The target is ribosome-binding factor A from Oscillospiraceae, possibly one domain of it: MASTKIERLNEDIKRELISIVSQMKDPRLDCFLTIMRVETAPDLTNAKVHISVLEGDQACEDAIKALKKGQGFIRGELSKRLHIKRSPEFTFVKDEGAAYAQKINEILRNINKNDN
The binder is a nanobody, and the first template is: QVQLVESGGGLVQAGDSLRLSCAASGLTFSTRAMGWFRQAPGREREFVASISRSGSTAYGTDSVKGRFAISRDNAKNTMYLQMNSLKPEDTAVYYCAAKIGTVLSPESIYWGQGTQVTVSS

Predicted starting complex, target first:
Amino acid sequence: MASTKIERLNEDIKRELISIVSQMKDPRLDCFLTIMRVETAPDLTNAKVHISVLEGDQACEDAIKALKKGQGFIRGELSKRLHIKRSPEFTFVKDEGAAYAQKINEILRNINKNDN
Amino acid sequence: QVQLVESGGGLVQAGDSLRLSCAASGLTFSTRAMGWFRQAPGREREFVASISRSGSTAYGTDSVKGRFAISRDNAKNTMYLQMNSLKPEDTAVYYCAAKIGTVLSPESIYWGQGTQVTVSS
């Protein structure tokens, strides 16, 4: 499997996860949450999803619990959207770096420069 | 369509208070959390405070926590930032933001135009 194929899959999963998770109503997800990256295992059975929450570590842990509880819904929706028989099993983790501050700045730069 | 309008900025002296308002329209049922951000000249925009639909609050730094208080009036679809004991370091353009979806993305966050707060020593 070429690394470009896995990279495309990671981006496709990330895009769909953003949409799917945005539909979830668990109040623990009522925060400024960002999906930083998705890392799918080469055998496609598992994927790690890195989460950042502006409100801090406790809010991030609570959001991860909500995402874990919703895994069945997330996987079901993902299979339909990507037209695959079986979604990978997701592990939601806190993003380890200072990257969430950089992610917010990236979002801000993109939004401020767009006319639409 | 979603519109956010900030008001309440101005020029004040150190130690003064200001109350910022952010009125939202076109957003009543899809707004989940709202927040305040600020940007000083030559610096990156930074997180100041957020409030969930249910009223849970968070603050960006300890310096802001205890001096600033975020609140919301869901019946008026308006968010407030009470800023007490203002310091010259608080000088910035303050932006309100509302997110539509659960996950931040360019398509899921709306920004106001900003209101200037200037604190002279």

Binder residues are numbered sequentially along the chain, not by an antibody scheme. Everything here is computed, not measured: the structures are modelled, and each binding change reflects how a structure prediction model rates that variant's interface.

The site centres on the target's Phe32, in a loop leading into a strand (Leu33, Thr34). Beside it lie a helix with Ile18, Val21 and Ser22, a C-terminal helix with Leu108, Arg109 and Ile111, and a loop with Leu54 and Glu55. It is mostly greasy, with charges at Asp30, Glu55 and Arg109. In the first template, CDR3 covers much of it: Thr102 and Val103 reach the first helix, and Leu104 packs on Phe32 and Leu33. CDR2 sits near Asp30 and Glu55, while framework Glu44 forms a salt bridge with Arg109.

## Candidate 1: positions 31, 53 and 105

The mutations are Thr31→Glu in CDR1, Arg53→Lys in CDR2 and Ser105→Thr in CDR3. Thr31 has no steady target contact. Arg53 packs on the target's Asp30 and hydrogen-bonds to it through its backbone. Ser105 only grazes Ile111.

The modelled interaction gets stronger, and all three mutations enter the template. Lys53 keeps both Asp30 contacts, Thr105 now packs on Ile18, and Glu31 still touches nothing steadily. Thr105's slightly larger side chain may help, but the three changes are not separated.

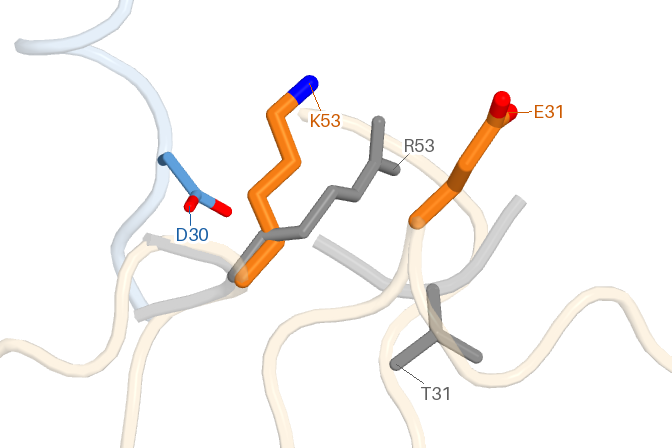
Arg53→Lys and Thr31→Glu near the target's Asp30, with the old side chains gray, the new ones orange and the target's blue. Dashes in these pictures mark polar contacts in a single prediction; the text goes by what most predictions agree on, which may be fewer bonds.

## Candidate 2: positions 53, 99 and 105

Here the mutations are Lys53→Arg, Lys99→Tyr and Thr105→His. Lys99, in CDR3, packs on the target's Cys31 and Phe32, and its side chain hydrogen-bonds to the backbone of Cys31. Lys53 and Thr105 make the contacts just described.

Predicted affinity decreases sharply, so the template stays as it was. Tyr99 keeps Phe32 but shifts its hydrogen bond to the backbone of Leu33, and His105 loses Ile18. Arg53 gains a salt bridge with Asp30 but comes close to the target's Lys25; that like charge may be one cost among several.

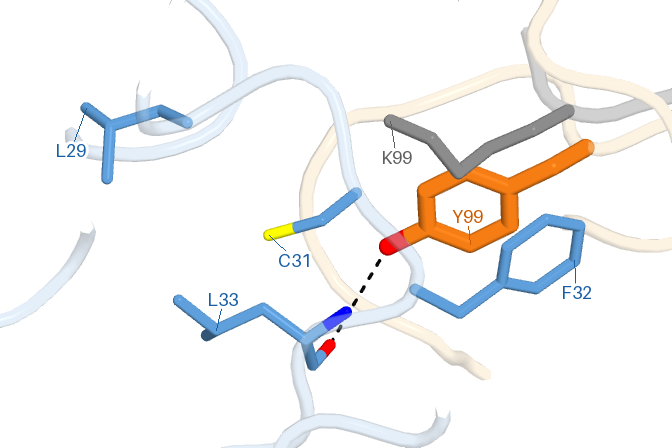
Lys99→Tyr beside the target's Leu29, Cys31, Phe32 and Leu33.

## Candidate 3: positions 99, 102, 104 and 106

Four CDR3 mutations come together: Lys99→Gln, Thr102→Ser, Leu104→Ile and Pro106→Tyr. Thr102 packs on the target's Val21, Ser22 and Leu29. Leu104 packs on Phe32, Leu33 and Ile111 and pairs with Leu33 through backbone hydrogen bonding. Pro106 packs on Ile111.

The modelled interface deteriorates badly, and none of the four is kept. The binder shifts on the target. Ile104 leaves Phe32 for Ile18 and Val21, Ser102 keeps only a backbone hydrogen bond to Ser22, and Tyr106 reaches Tyr100, Lys103, Ile104 and Ile107. Tyrosine's extra bulk may contribute to the shift, though the test cannot isolate it.

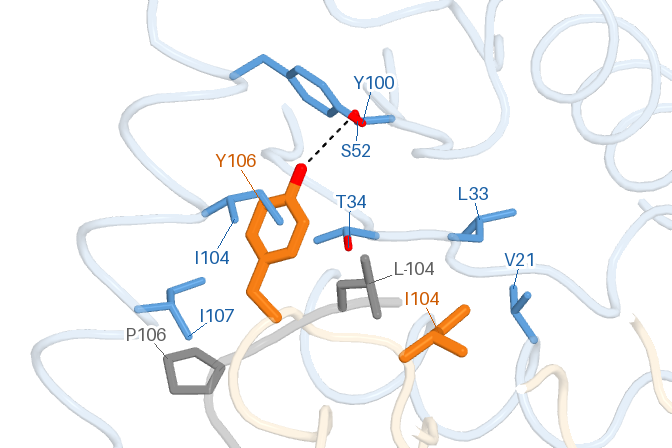
Pro106→Tyr and Leu104→Ile near the target's Val21, Leu33, Ile104 and Ile107, with the old binder laid onto the new pose.

## Candidate 4: position 109

A single mutation, Ile109→Leu, falls late in CDR3, where Ile109 packs on the target's Phe32 and Ile111.

The modelled interaction is essentially unchanged, and the template keeps Ile109. Leu109 still packs on Phe32 but no longer on Ile111. The two side chains are alike in size and greasiness, which probably explains the small effect.

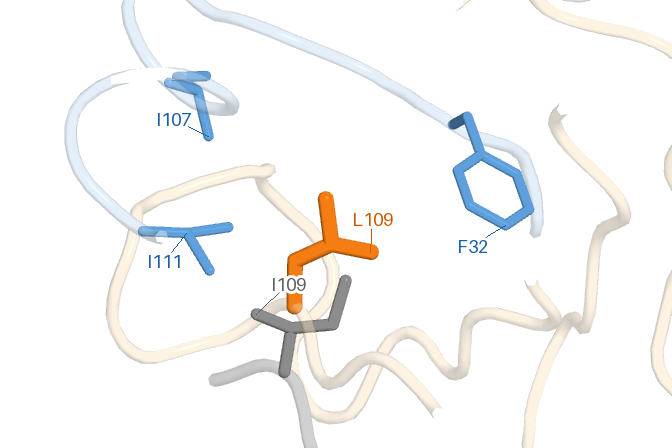
Ile109→Leu beside the target's Phe32, Ile107 and Ile111.

## Candidate 5: positions 50, 102 and 106

The mutations are Ser50→Gly in CDR2, with Thr102→Arg and Pro106→Met in CDR3. Ser50 packs on the target's Phe32 and Glu55 and hydrogen-bonds to Glu55. Thr102 lies against Val21, Ser22 and Leu29, and Pro106 against Ile111.

Predicted affinity drops steeply, and the template is unchanged. The model finds no binding arrangement it trusts, so there are no new contacts to interpret. A charged arginine suits the greasy Val21 and Leu29 poorly, which may be part of the problem.

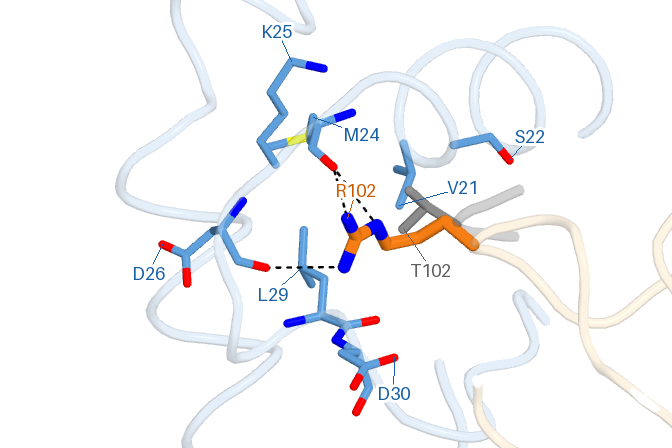
Thr102→Arg beside the target's Val21, Ser22, Met24 and Leu29.

## Candidate 6: positions 28, 52, 57 and 102

This candidate combines Thr28→Ala in CDR1, Ser52→Thr and Thr57→Ser in CDR2, and Thr102→Val in CDR3. Neither Thr28 nor Thr57 has a steady target contact. Ser52 brushes Asp30, and Thr102 still packs on Val21, Ser22 and Leu29.

The modelled interface improves, and all four mutations join the template. Val102 holds the same three target residues, while Thr52 now packs on Asp30. Binder Tyr59 gains contact with Glu55 as Ala58 loses it. Valine's greasier side chain may suit Val21 and Leu29 better, but its share of the gain is unknown.

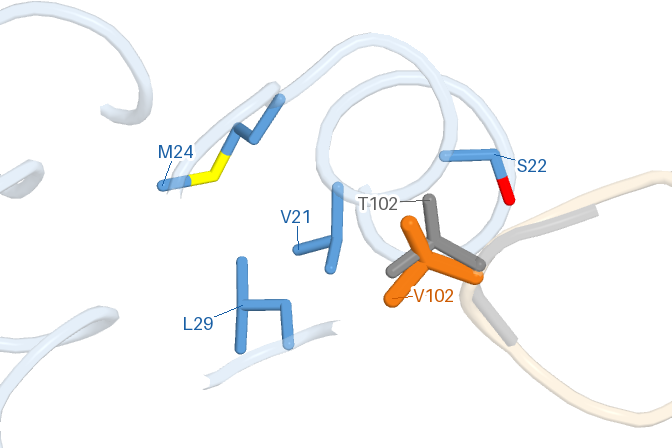
Thr102→Val beside the target's Val21, Ser22, Met24 and Leu29.

## Candidate 7: positions 34, 102 and 105

Next come Met34→Ile in CDR1, and Val102→Ser and Thr105→Val in CDR3. Met34 barely meets the target's Phe32, Val102 packs as before, and Thr105 packs on Ile18.

The modelled interaction becomes far weaker, and the template stands. Ser102 keeps Val21 and Ser22 but loses Leu29; Val105 retains Ile18, and Ile34 still only brushes Phe32. Serine is smaller and more polar than valine, a plausible but unisolated reason for the loss.

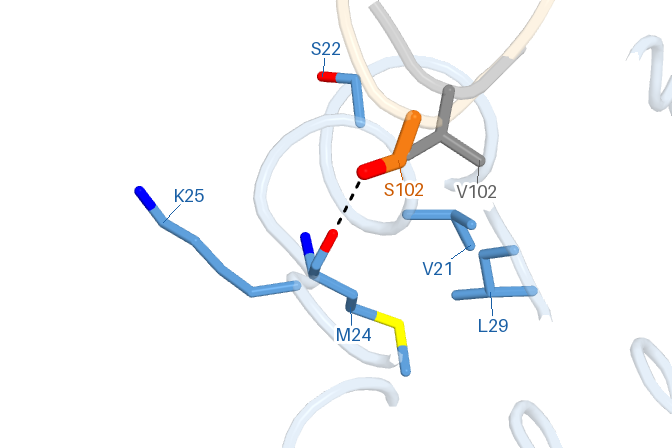
Val102→Ser beside the target's Val21, Ser22, Met24 and Leu29.

## Candidate 8: position 102

Val102→Lys is tested alone, at the CDR3 position packed against the target's Val21, Ser22 and Leu29.

Predicted affinity decreases, and Val102 remains in the template. Yet Lys102 keeps all three contacts, adds Met24 and forms a backbone hydrogen bond to Ser22. Elsewhere, Lys53 stops packing on Asp30. The likely cost is placing a positive charge among greasy neighbours, which the extra contacts do not offset.

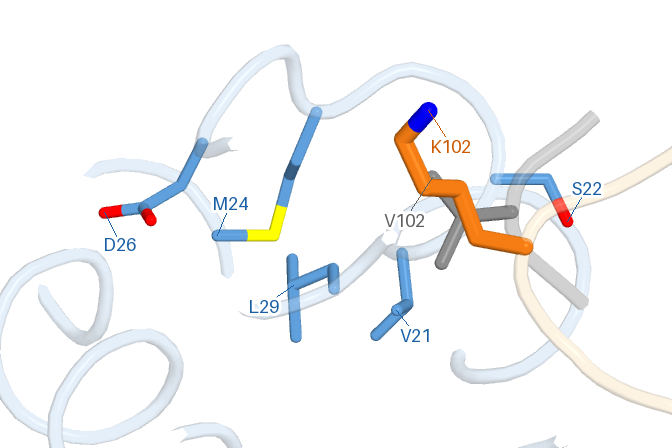
Val102→Lys beside the target's Val21, Ser22, Met24 and Leu29.

## Candidate 9: position 105

The only mutation is Thr105→Pro. In the template, Thr105 packs on the target's Ile18.

The modelled interface deteriorates, so Thr105 stays. Pro105 has no steady target contact, and the binder shifts. Arg45 gains a backbone hydrogen bond to the target's Asn105, while Ile109 and Trp111 reach Ile104. With contacts both lost and gained, the model gives no clear reason for the decline.

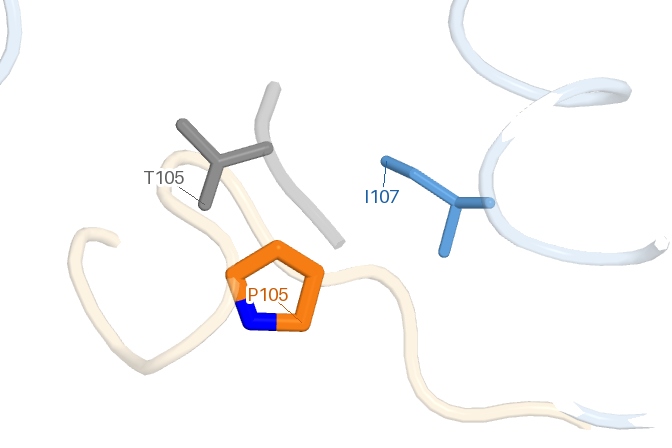
Thr105→Pro near the target's Ile107, with the old binder laid onto the new pose.

## Candidate 10: position 35

Gly35→Phe is a single mutation in CDR1. Gly35 has no side chain to offer and barely meets the target's Phe32.

The modelled interaction gets stronger, and Phe35 enters the template. It packs on Phe32, Leu54 and Glu55. The binder also shifts: Tyr59 gains Gln58, Ala59 and a hydrogen bond to Asp62, while Ser50 gives up its Phe32 packing and its hydrogen bond to Glu55. The large aromatic ring probably helps by covering greasy surface that glycine leaves open.

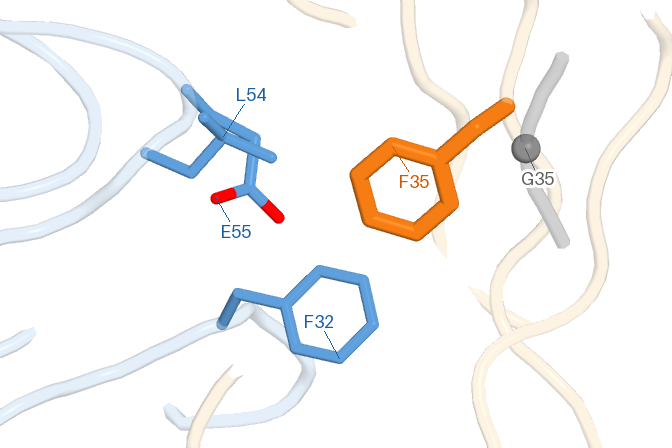
Gly35→Phe beside the target's Phe32, Leu54 and Glu55.

## Candidate 11: positions 50, 99, 104 and 109

The mutations are Ser50→Asp, Lys99→Thr, Leu104→Met and Ile109→Ala. In the shifted template, Ser50 only grazes the target's Glu55. Lys99 packs on Cys31 and Phe32, Leu104 on Phe32, Leu54 and Ile104, and Ile109 on Phe32.

Predicted affinity falls heavily, and nothing is carried forward. No trustworthy pose emerges, so the new contacts are unknown. Asp50 would bring a negative charge towards Glu55, one possible problem among four changes.

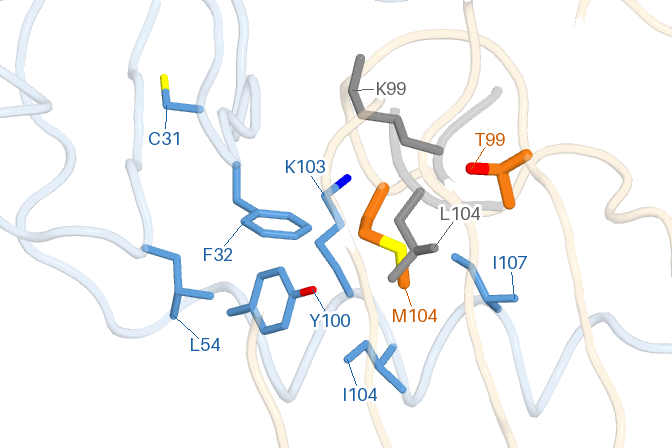
Leu104→Met and Lys99→Thr near the target's Cys31, Phe32, Leu54 and Ile104.

## Candidate 12: positions 33, 56 and 105

Ala33→Met in CDR1 joins Ser56→Val in CDR2 and Thr105→Ser in CDR3. All three old residues touch the target lightly: Ala33 at Asp30, Ser56 at Pro27 and Thr105 at Ile107.

The modelled interface deteriorates severely, leaving the template as it was. Again, the model settles on no reliable pose. Methionine is much larger than alanine and may be hard to fit at position 33, but the other two changes could matter as well.

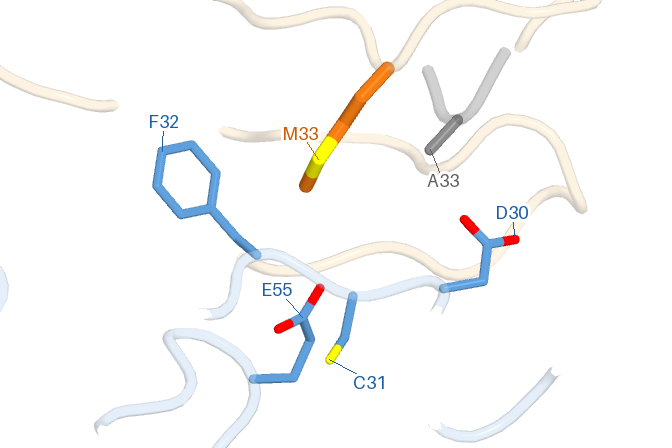
Ala33→Met near the target's Asp30, Cys31, Phe32 and Glu55.

## Candidate 13: positions 50, 53 and 106

The mutations are Ser50→Asn, Lys53→Arg and Pro106→Thr. Ser50 grazes the target's Glu55, Lys53 holds Asp30 through a backbone hydrogen bond, and Pro106 packs on Ile107 and Ile111.

The modelled interaction is much weaker, and the template does not change. With no dependable pose, the cause stays open. Lysine and arginine are both positively charged, so loss of charge at position 53 cannot be the explanation.

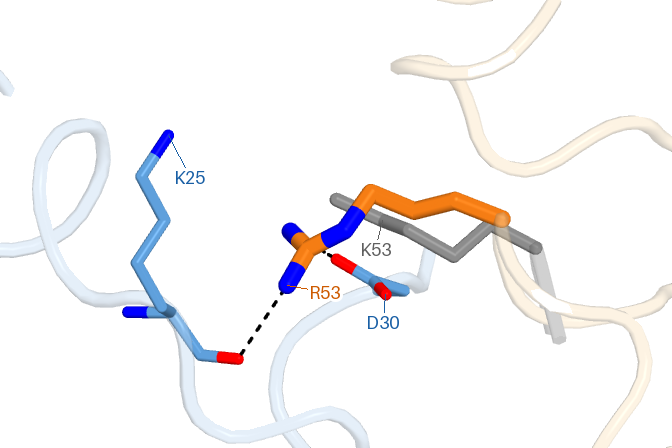
Lys53→Arg near the target's Lys25 and Asp30.

## Candidate 14: position 104

Leu104→Trp is tested alone. Leu104 packs on the target's Phe32, Leu54 and Ile104 from the middle of CDR3.

Predicted affinity decreases greatly, so Leu104 stays. Trp104 keeps every one of those contacts and adds Ile107 and Leu108, while Val102 loses Ile18. Tryptophan is probably too large here, disturbing its surroundings despite touching more of the target.

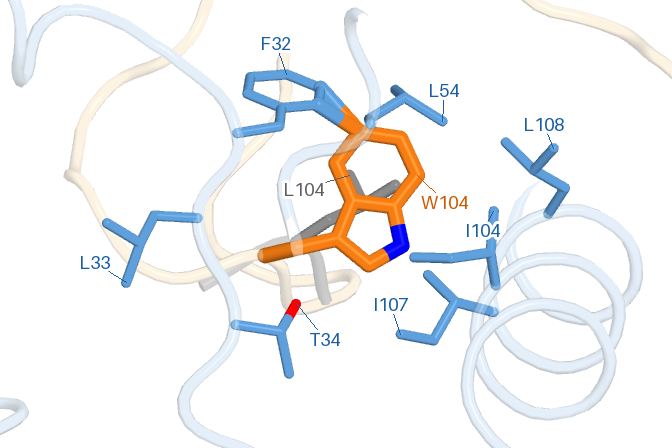
Leu104→Trp beside the target's Phe32, Leu54, Ile104, Ile107 and Leu108.

## Candidate 15: positions 35, 104 and 109

This candidate carries Phe35→Trp, Leu104→Val and Ile109→Asp. Phe35 packs on the target's Phe32, Leu54 and Glu55; Leu104 covers Phe32, Leu54 and Ile104; Ile109 packs on Phe32.

The modelled interface deteriorates markedly, and all three mutations are dropped. Trp35 packs on Cys31 and Phe32 and hydrogen-bonds to Glu55, but leaves Leu54. Val104 also loses Leu54, and Asp109 barely reaches Ile111. A negative charge in place of greasy Ile109 is a likely contributor, not a proven one.

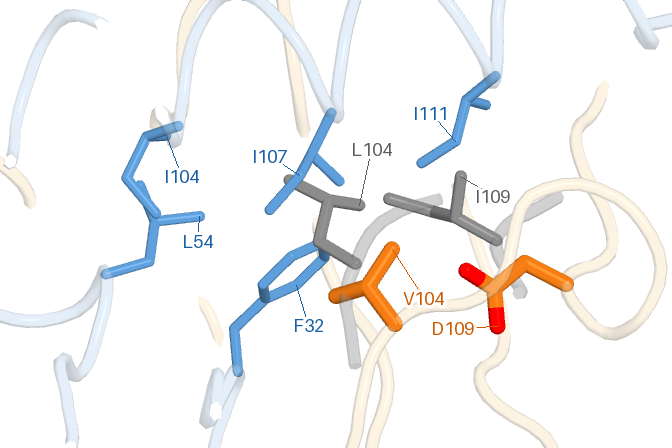
Leu104→Val and Ile109→Asp near the target's Phe32, Leu54, Ile107 and Ile111.

## Candidate 16: positions 56, 102 and 104

Ser56→Thr, Val102→Pro and Leu104→Trp are combined. Ser56 brushes the target's Pro27. Val102 packs on Ile18, Val21 and Ser22 and pairs with Leu33 through backbone hydrogen bonding; Leu104 packs as before.

The modelled interaction gets weaker, and the template holds. Pro102 retains only Ser22 and loses the backbone pairing. Trp104 again adds Ile107 and Leu108, plus a side-chain hydrogen bond to the backbone of Ile104. Tryptophan's bulk may again be a cost, though the contacts do not show why the drop is smaller than with Trp104 alone.

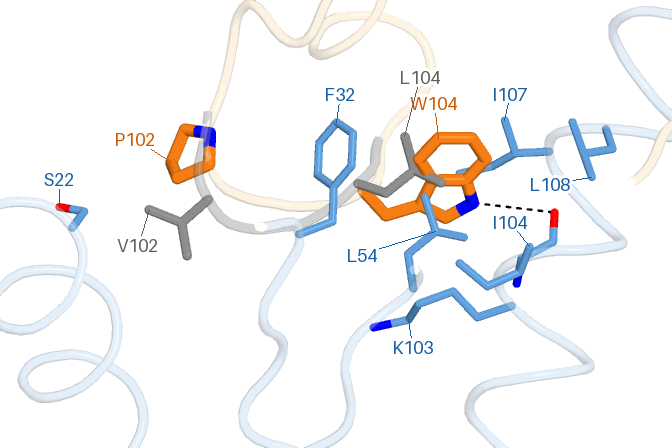
Leu104→Trp and Val102→Pro near the target's Ser22, Phe32, Leu54 and Ile104.

## Candidate 17: positions 33, 35, 56 and 109

The mutations are Ala33→Gly, Phe35→Gly, Ser56→Thr and Ile109→Leu. Phe35 supplies packing on the target's Phe32, Leu54 and Glu55, and Ile109 packs on Phe32. Ala33 and Ser56 make only light contacts.

Predicted affinity decreases, and the template remains in place. Gly35 barely meets Phe32, Leu109 only grazes it, and the binder shifts. Ser50 regains Phe32 and Glu55, but Tyr59 loses Gln58 and Ala59. Losing the aromatic side chain at position 35 probably matters most, in line with the single Gly35→Phe change.

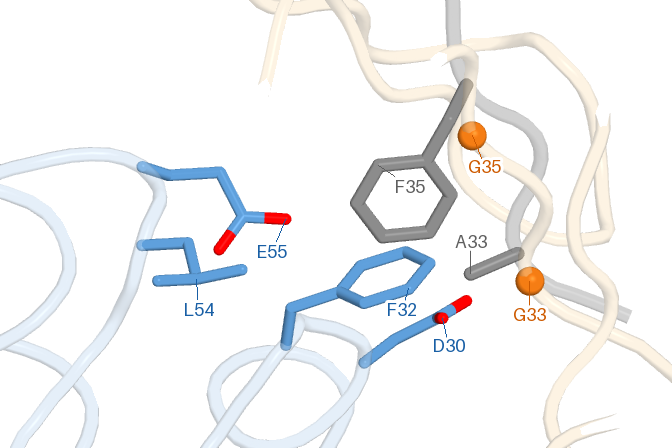
Phe35→Gly and Ala33→Gly near the target's Asp30, Phe32, Leu54 and Glu55.

## The final template

The best design is the template formed at candidate 10, with a predicted interface far stronger than that of the starting nanobody: QVQLVESGGGLVQAGDSLRLSCAASGLAFSERAMFWFRQAPGREREFVASITKSGSSAYGTDSVKGRFAISRDNAKNTMYLQMNSLKPEDTAVYYCAAKIGVVLTPESIYWGQGTQVTVSS

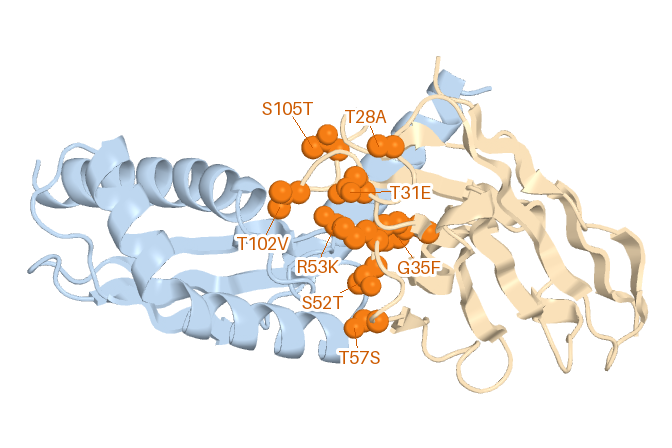
The whole modelled complex, with the target pale blue, the binder pale orange and the side chains that differ from the start shown as orange spheres.

## What this target wants from a binder

The predictions favor a greasy, well-fitted centre around the target's Phe32 and Leu54. Phenylalanine at position 35 has the clearest support: adding it alone helps, and the candidate that returns it to glycine gets worse. Leucine at 104 is the best choice tried; tryptophan alone is far worse, while isoleucine, methionine and valine fail only in combinations. Position 109 accepts isoleucine or leucine, and alanine or aspartate appears only in much weaker candidates.

Against Val21 and its neighbours, position 102 favors a compact, greasy valine. Lysine alone is worse there, and arginine, serine and proline all sit in losing combinations. Threonine at 105 is preferred to proline, with less certain evidence against histidine, valine and serine.

Around the edge, the predictions favor keeping Lys99 near Cys31 and Phe32, Pro106 against Ile107 and Ile111, and Lys53 by Asp30. Small Ala33 and Ser50 are also best left alone. Replacements at these positions were tested only in groups, so this advice is tentative. Above all, avoid placing charge against the greasy patches, and do not take added contacts as proof of a better fit: Lys102 and Trp104 both touch more of the target, yet are predicted to bind less well.